The target was a pseudaminic acid biosynthesis N-acetyl transferase from Pseudomonadota.

Target sequence: MVKDDLESMLSWRNHPEVKRFMLTQHEITPEEHRAWFEESSKDQSKALLVIEEHGIPIGTVHFTGVKENGTAEWSFHSAPHSPKGTGYKICTSALQFAFRNLSVNKVSSRVLAFNTASLKLHHRLGFKDEGILREHQLFGNAHIDIYCLGILMGEWLEQQAAQQE

Starting minibinder sequence: QNNPYVKLPGGITVMKFNPKRSVLSEDVAREFAKNAKSPEEAFQRFRRRAFAVIAILLASGDEELAEELFESFEEHEDDYREQFRRVMQ

Predicted complex (target, then binder):
Amino acid sequence: MVKDDLESMLSWRNHPEVKRFMLTQHEITPEEHRAWFEESSKDQSKALLVIEEHGIPIGTVHFTGVKENGTAEWSFHSAPHSPKGTGYKICTSALQFAFRNLSVNKVSSRVLAFNTASLKLHHRLGFKDEGILREHQLFGNAHIDIYCLGILMGEWLEQQAAQQE
Amino acid sequence: QNNPYVKLPGGITVMKFNPKRSVLSEDVAREFAKNAKSPEEAFQRFRRRAFAVIAILLASGDEELAEELFESFEEHEDDYREQFRRVMQ
Repeated sequence: MVKDDLESMLSWRNHPEVKRFMLTQHEITPEEHRAWFEESSKDQSKALLVIEEHGIPIGTVHFTGVKENGTAEWSFHSAPHSPKGTGYKICTSALQFAFRNLSVNKVSSRVLAFNTASLKLHHRLGFKDEGILREHQLFGNAHIDIYCLGILMGEWLEQQAAQQE
Repeated sequence: QNNPYVKLPGGITVMKFNPKRSVLSEDVAREFAKNAKSPEEAFQRFRRRAFAVIAILLASGDEELAEELFESFEEHEDDYREQFRRVMQ
């Protein structure tokens, strides 16, 4: 790992909330921390993925509602200052994992209407429009529509097979 | 199918992260150890990756998960070091 990549990944050290955590890390009793840790680790309906490129974390993907042969909803985030195209790498890798390793039938997404970049990315990935939740999210002083999208395992696999041709 | 670590083309790796375990899965621990010359080097590689995930979570606004991950890592640091010693002996 080159120094610049390491410093980019560790820039959070100056974040006020992270420094607070470091200063107070010994205030919770071991028993309280152990119980909290065990309870959180039993939640099988969630999956957190870290996507790396050549050993460097480039983003995360969070799935909720994970169940074999079911529908999982996703959200994803690129590392700060990522090159153009990083979102596509993150998402294609996460879909591969969801359909092959989490064994879900469908991945769904909810996208705020003003997030045109995310909508374009979802359509590029082969997601299909499934509806609009009108004025569903309060954002500041405005109610924002949410676009609902989904992609099925069969649709994803067919797209991957076609791309190999 | 319980493989938490999947390699894909183009140097891409996908890891299903479990922030709550005091002990890494054997497969994940061996993967970090495979590219290291000592248990401490393996631990330091694992630590750097964990802190990178924390940084990404903070940048995306997932502060509760980031705090949970940081605290879990700090509590179990010695357990992780011992696991790397075991898999590398």

All structures and effects on binding described here were computed, not measured.

## Variant 1: P4G, T13S, V53A

Three binder positions changed together: P4G in the N-terminal loop, T13S in strand 2 and V53A in helix 2. The original residues had no assignable contacts, because the starting design could not be placed reliably on the target. The combination was expected to enhance affinity greatly and became the current lead.

S13 hydrogen-bonded to target E52, including a backbone pairing, while A53 grazed target V50 and T60 and G4 made no consistent contact. No single mutation could be credited from this comparison.

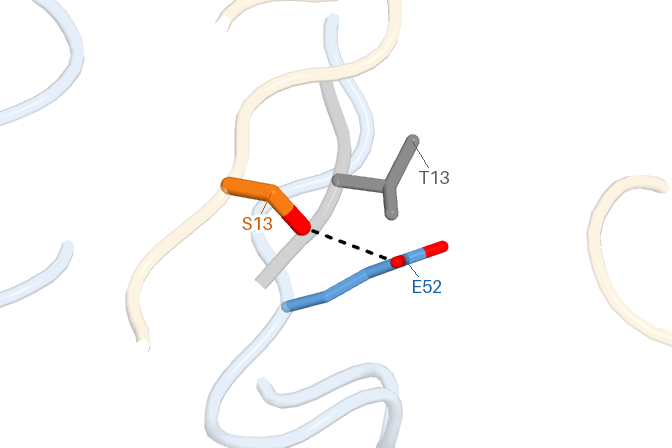
T13S beside target E52, with the old side chain in gray, the new one in orange and target residues in blue. Only one of the repeated predictions is pictured each time, with dashes for its possible hydrogen bonds; the text goes by what most predictions agree on, which may be fewer bonds.

## Variant 2: S13T

S13T restored threonine where serine had bonded to target E52. This reversion was expected to reduce affinity and was dropped. The E52 bonds survived, but the binder shifted: its M15 lost target V50, while its K16, F17 and A59 gained packing. Threonine's extra methyl group may have changed how the strand settled against the target.

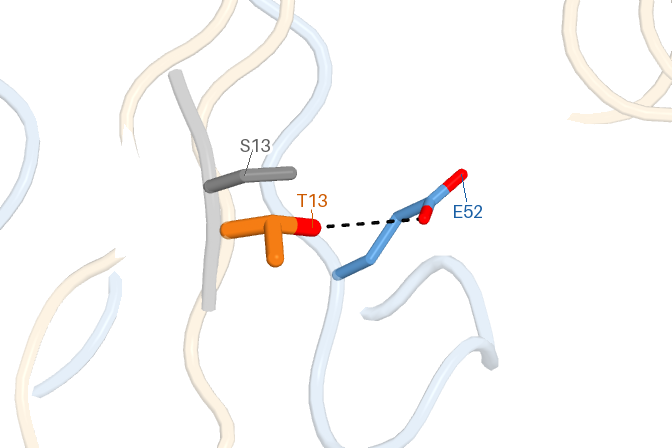
S13T with target E52.

## Variant 3: F17E

In strand 2, F17E replaced a phenylalanine whose backbone paired with target L48. A large reduction in affinity was expected, and F17 stayed. The variant had no reliable binding mode, perhaps because a carboxylate was poorly suited to the nonpolar surface around target L48 and V50.

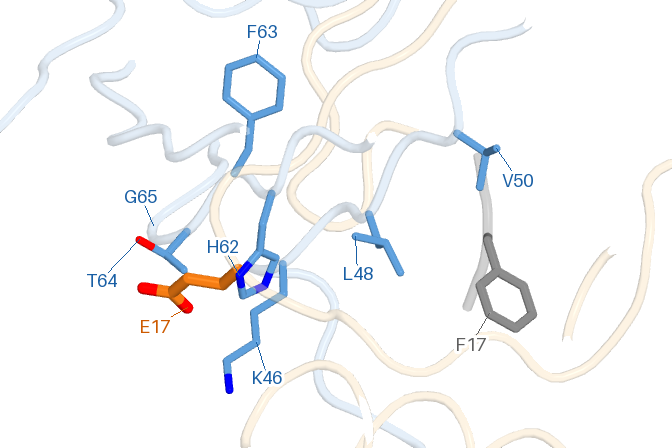
F17E laid onto the earlier design's pose, near target residues including K46, L48, V50 and H62.

## Variant 4: S13T, A53V, V87I

This variant combined S13T and A53V with V87I in helix 3. S13 had bonded to target E52, A53 had lightly touched target V50 and T60, and V87 had no regular partner. Together the mutations were expected to reduce affinity, so none was kept.

V53 packed more fully on V50 and T60, T13 kept its bonds, and I87 stayed out of the interface. Binder M15 again lost target V50, suggesting that S13T contributed, although the three effects could not be separated.

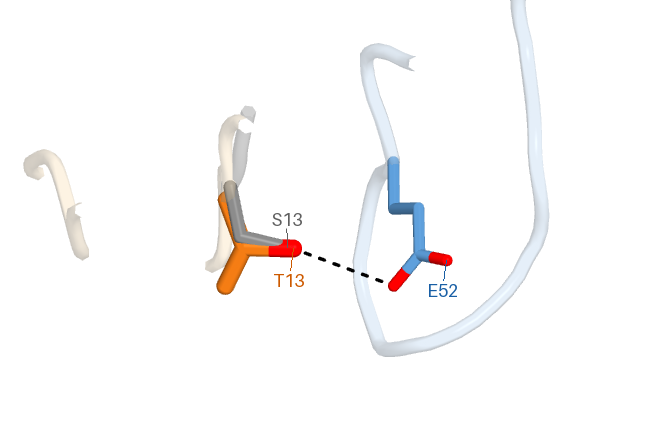
S13T and target E52, with the old binder laid onto the new pose.

## Variant 5: S60A

S60A removed the hydroxyl from a helix 2 serine that both packed against and hydrogen-bonded to target H77. The change was expected to enhance affinity and was carried forward. A60 retained the packing without the hydrogen bond, and binder A59 gained contact with target P80. The bond may not have repaid the cost of removing water from the hydroxyl.

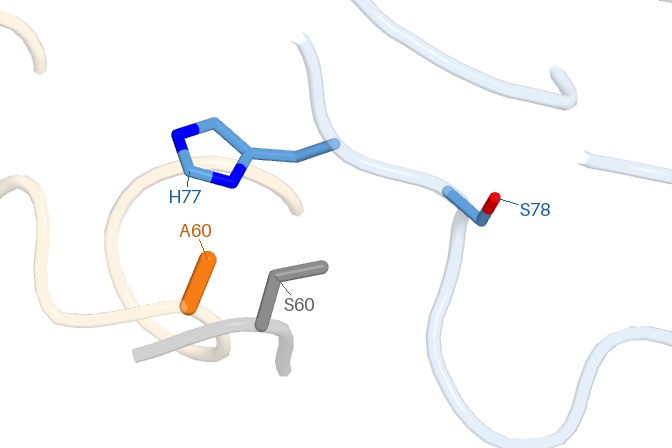
S60A with target H77 and S78.

## Variant 6: S13T

S13T was tested with A60 present, again replacing the serine bonded to target E52. Affinity was expected to be reduced, and serine remained. T13 preserved the bonds, while binder L58 reached target F21 and binder E71 bonded to target Q25. These gains did not explain the result, but the repeat suggested that a branched side chain fitted this position less well.

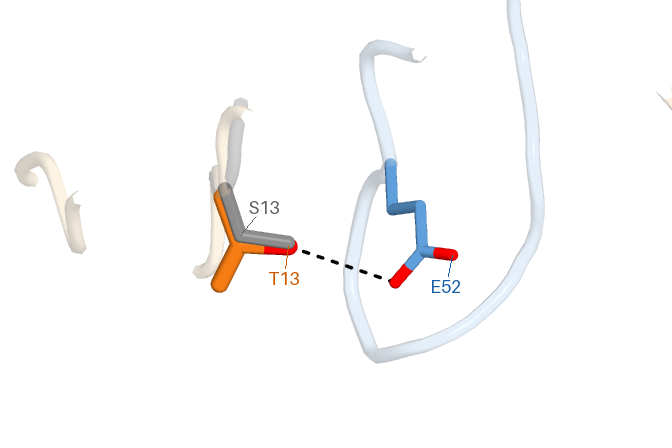
The S13T substitution next to target E52.

## Variant 7: E68K

E68K reversed the charge of a helix 3 residue with no persistent target contact. It was expected to reduce affinity sharply, leaving the current lead unchanged.

K68 found no partner either, but the binder moved. Its R48, A52 and I54 met target E17, F21 and W12, respectively, while packing against target S40 and F37 disappeared. Altered longer-range electrostatics may have favored a poorer orientation.

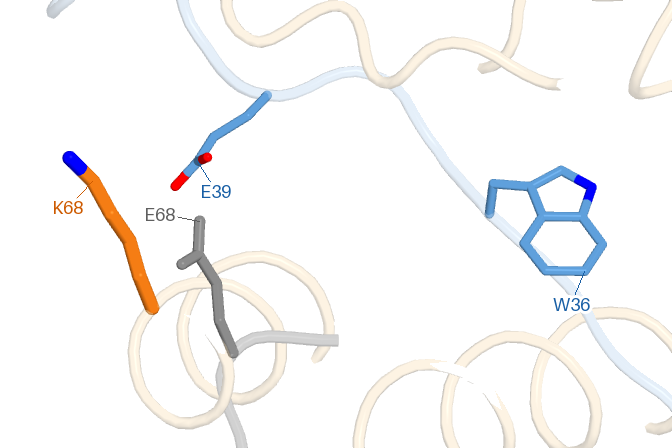
E68K with target W36 and E39.

## Variant 8: N2S

N2S shortened an N-terminal loop residue that brushed target N101. Predicted affinity was essentially unchanged, and the mutation was not adopted. S2 had no stable contact; elsewhere, binder F51 gained target L10 and binder H76 lost target F37. The light touch on N101 probably contributed little.

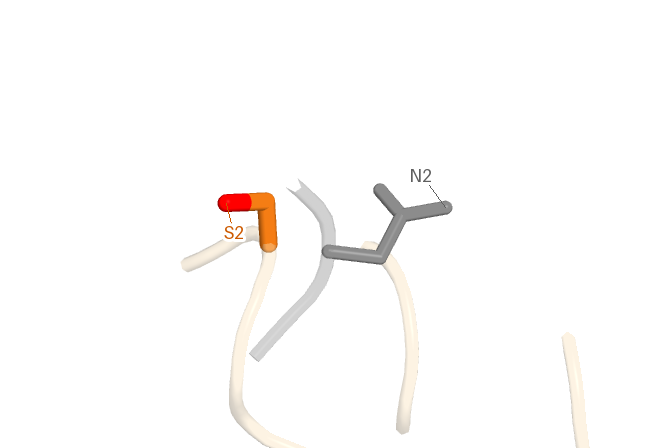
N2S, with no target residue close enough to be drawn.

## Variant 9: M15L

M15L altered a strand 2 residue that engaged target V50 through both backbone hydrogen bonding and packing. Leucine was expected to reduce affinity and was set aside. It kept the backbone bond but lost the packing, and binder contacts with target S40 and P80 also went. Methionine's longer, flexible chain probably reached V50 more easily.

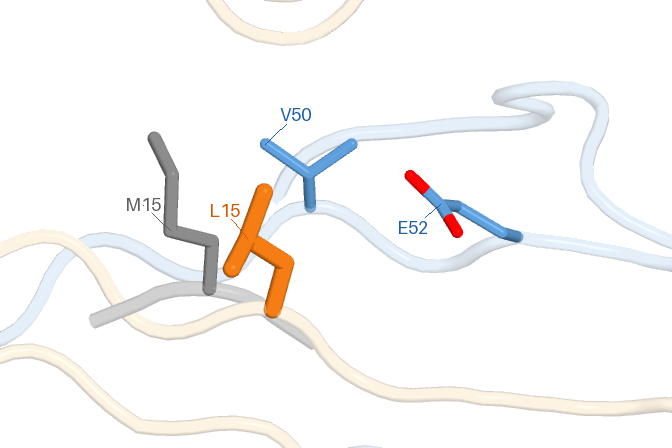
M15L with target V50 and E52.

## Variant 10: Y5R

In strand 1, Y5R replaced a tyrosine that only grazed target E52. The mutation was expected to reduce affinity greatly and was discarded. No dependable pose emerged. So slight a contact could hardly account for this, and the ring may instead have supported the binder's own fold.

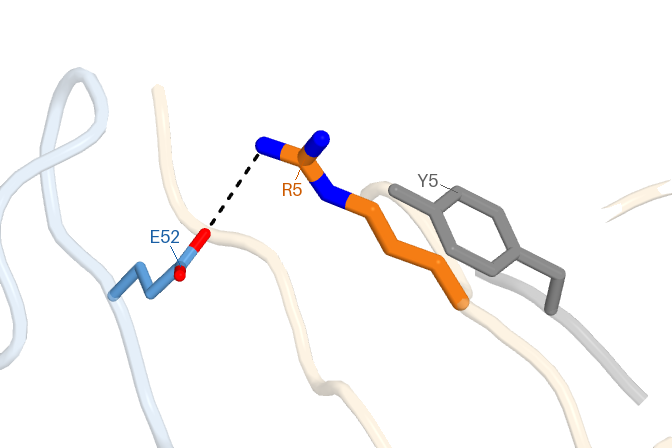
Y5R with target E52.

## Variant 11: N2Y

N2Y put an aromatic ring in place of the loop asparagine that skimmed target N101. A reduction in affinity was expected, so N2 stayed. Tyrosine touched N101 just as lightly, and binder H76 lost target F37. The added bulk brought no new packing, though the reason for the penalty was unclear.

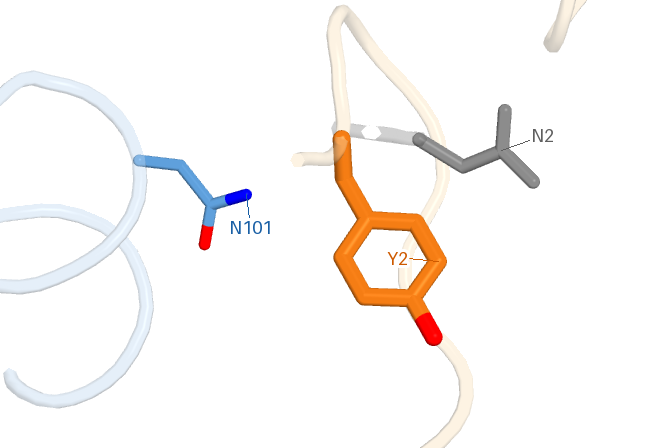
N2Y with target N101.

## Variant 12: K16A

K16A trimmed a strand 2 lysine that lay against target L49 and F97. A large enhancement of affinity was expected, and this variant became the current lead.

A16 kept both contacts as the pose shifted. Binder F17 now packed against target L48, binder N18 bonded to the backbone of target K46, and binder R21 met target Q44. Binder R49 and H76 lost their packing on target P57 and F37. Removing a long, charged side chain from a hydrophobic patch probably let the strand and the following loop seat more closely.

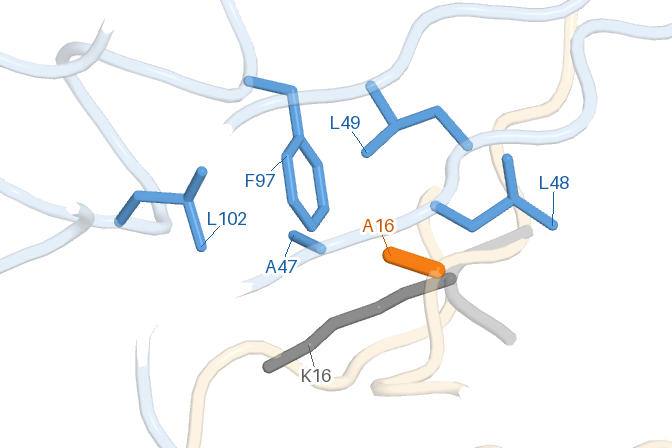
K16A with target A47, L48, L49, F97 and L102.

## Variant 13: A60G

A60G removed the helix 2 methyl group that rested on target H77. Glycine was expected to reduce affinity, and alanine was retained. G60 made only marginal contact, binder D62 lost its hydrogen bond to H77, and binder R21 lost target Q44. Alanine likely offered packing and helix stability that glycine lacked, without serine's polar hydroxyl.

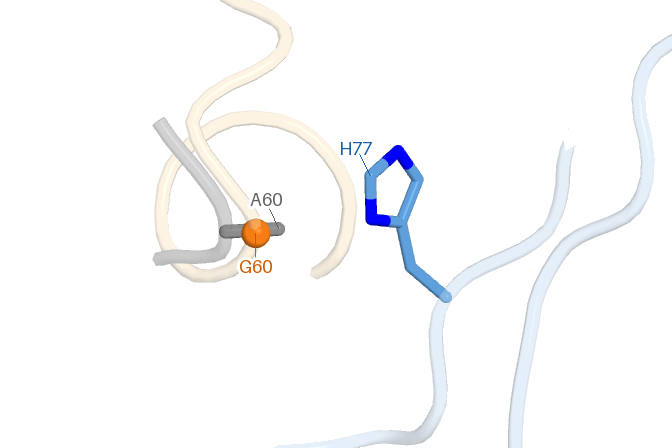
A60G and target H77, with the old binder laid onto the new pose.

## Variant 14: L65I

L65I moved the branch point of a helix 3 side chain packed against target H62. It was expected to reduce affinity substantially and was not kept. I65 still contacted H62, but the pose shifted, separating binder A16 from target L49 and binder R21 from target Q44. Branching next to the backbone may have repositioned the helix and disturbed the wider interface.

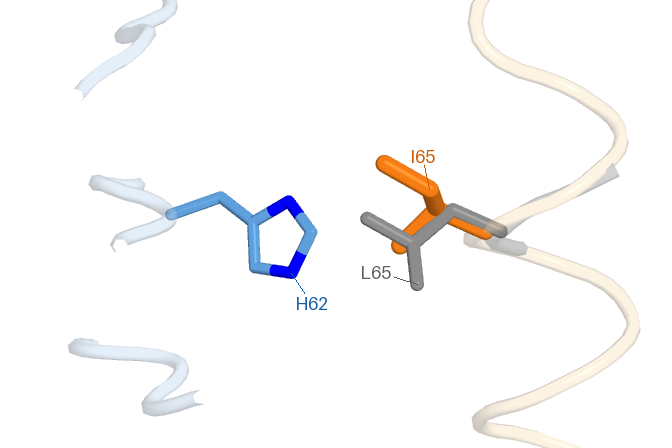
L65I and target H62, with the old binder laid onto the new pose.

## Variant 15: F17M

F17M replaced the strand 2 phenylalanine that now had both packing and a backbone bond with target L48. With affinity expected to be reduced, the current lead stood. M17 preserved both interactions and binder E67 gained target F21, but binder N18 lost its bond to target K46. Methionine apparently supplied the nonpolar character that glutamate lacked, while the rigid ring may have positioned the adjacent loop better.

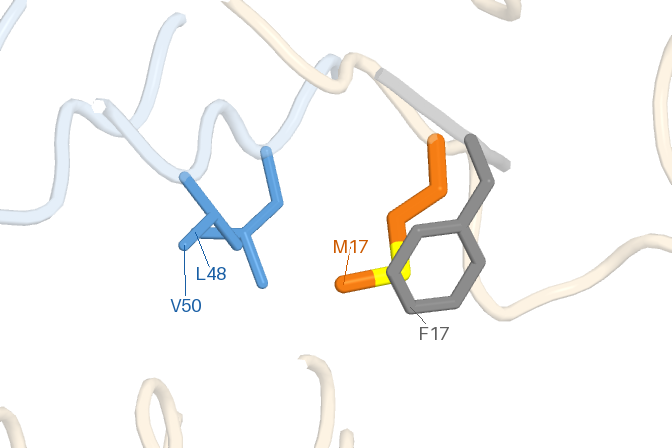
F17M with target L48 and V50, the old binder laid onto the new pose.

## Variant 16: K20G

In the loop after strand 2, K20G removed a lysine that packed against target K46. The mutation was expected to enhance affinity and was adopted. G20 only brushed target S41 and D43. The likely benefit was relief of repulsion between the two lysines, possibly helped by greater freedom for the loop to turn.

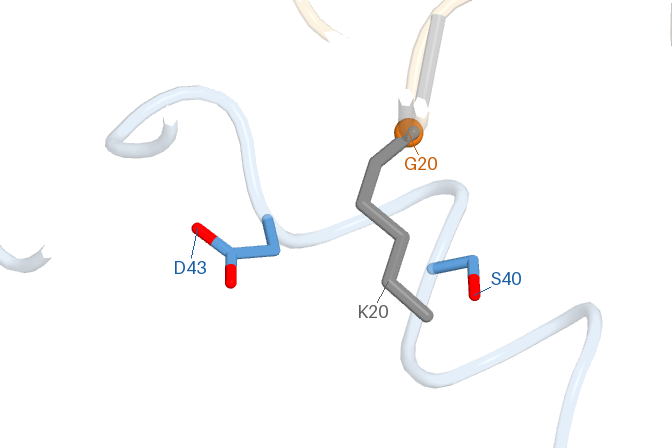
K20G with target S40 and D43, the old binder laid onto the new pose.

## Final design

The best design carried P4G, T13S, K16A, K20G, V53A and S60A, which together were expected to enhance affinity greatly over the start. Its interface was predicted with confidence.

Final sequence: QNNGYVKLPGGISVMAFNPGRSVLSEDVAREFAKNAKSPEEAFQRFRRRAFAAIAILLAAGDEELAEELFESFEEHEDDYREQFRRVMQ

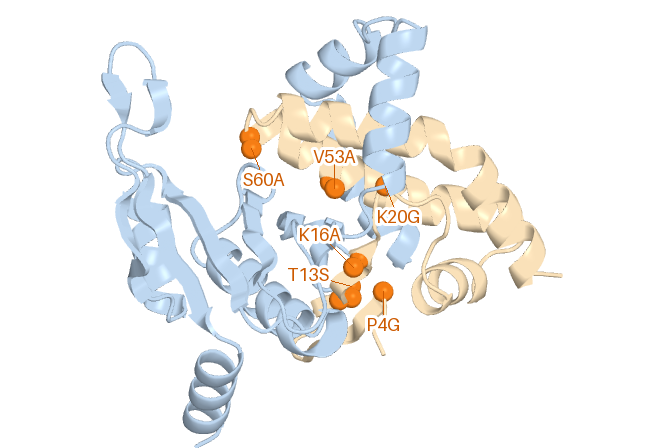
The whole final complex, with the target in pale blue, the binder in pale orange and side chains that differ from the start as orange spheres.

## What the predictions favored

The modelled interface rested on backbone pairing of binder G11, S13, M15 and F17 with target H54, E52, V50 and L48. Side chains mattered even when that pairing survived: the predictions favored unbranched serine at 13, long and flexible methionine at 15, and aromatic phenylalanine at 17. Small, nonpolar A16 joined binder V14 against target L49 and F97.

In the helices, binder I56, L57 and A60 gathered around target H77, with alanine preferred to serine or glycine at 60. Against target H62, position 65 favored leucine over isoleucine. Near target K46, the preferred binder arrangement was glycine at 20, asparagine at 18 bonding to the target backbone, and glutamate at 68, which formed a salt bridge with K46 in the final design.

The predictions argued against lysine at binder positions 16, 20 and 68, charged replacements for the aromatics at 5 and 17, branching next to the backbone at 13 and 65, and a bulky tyrosine at 2.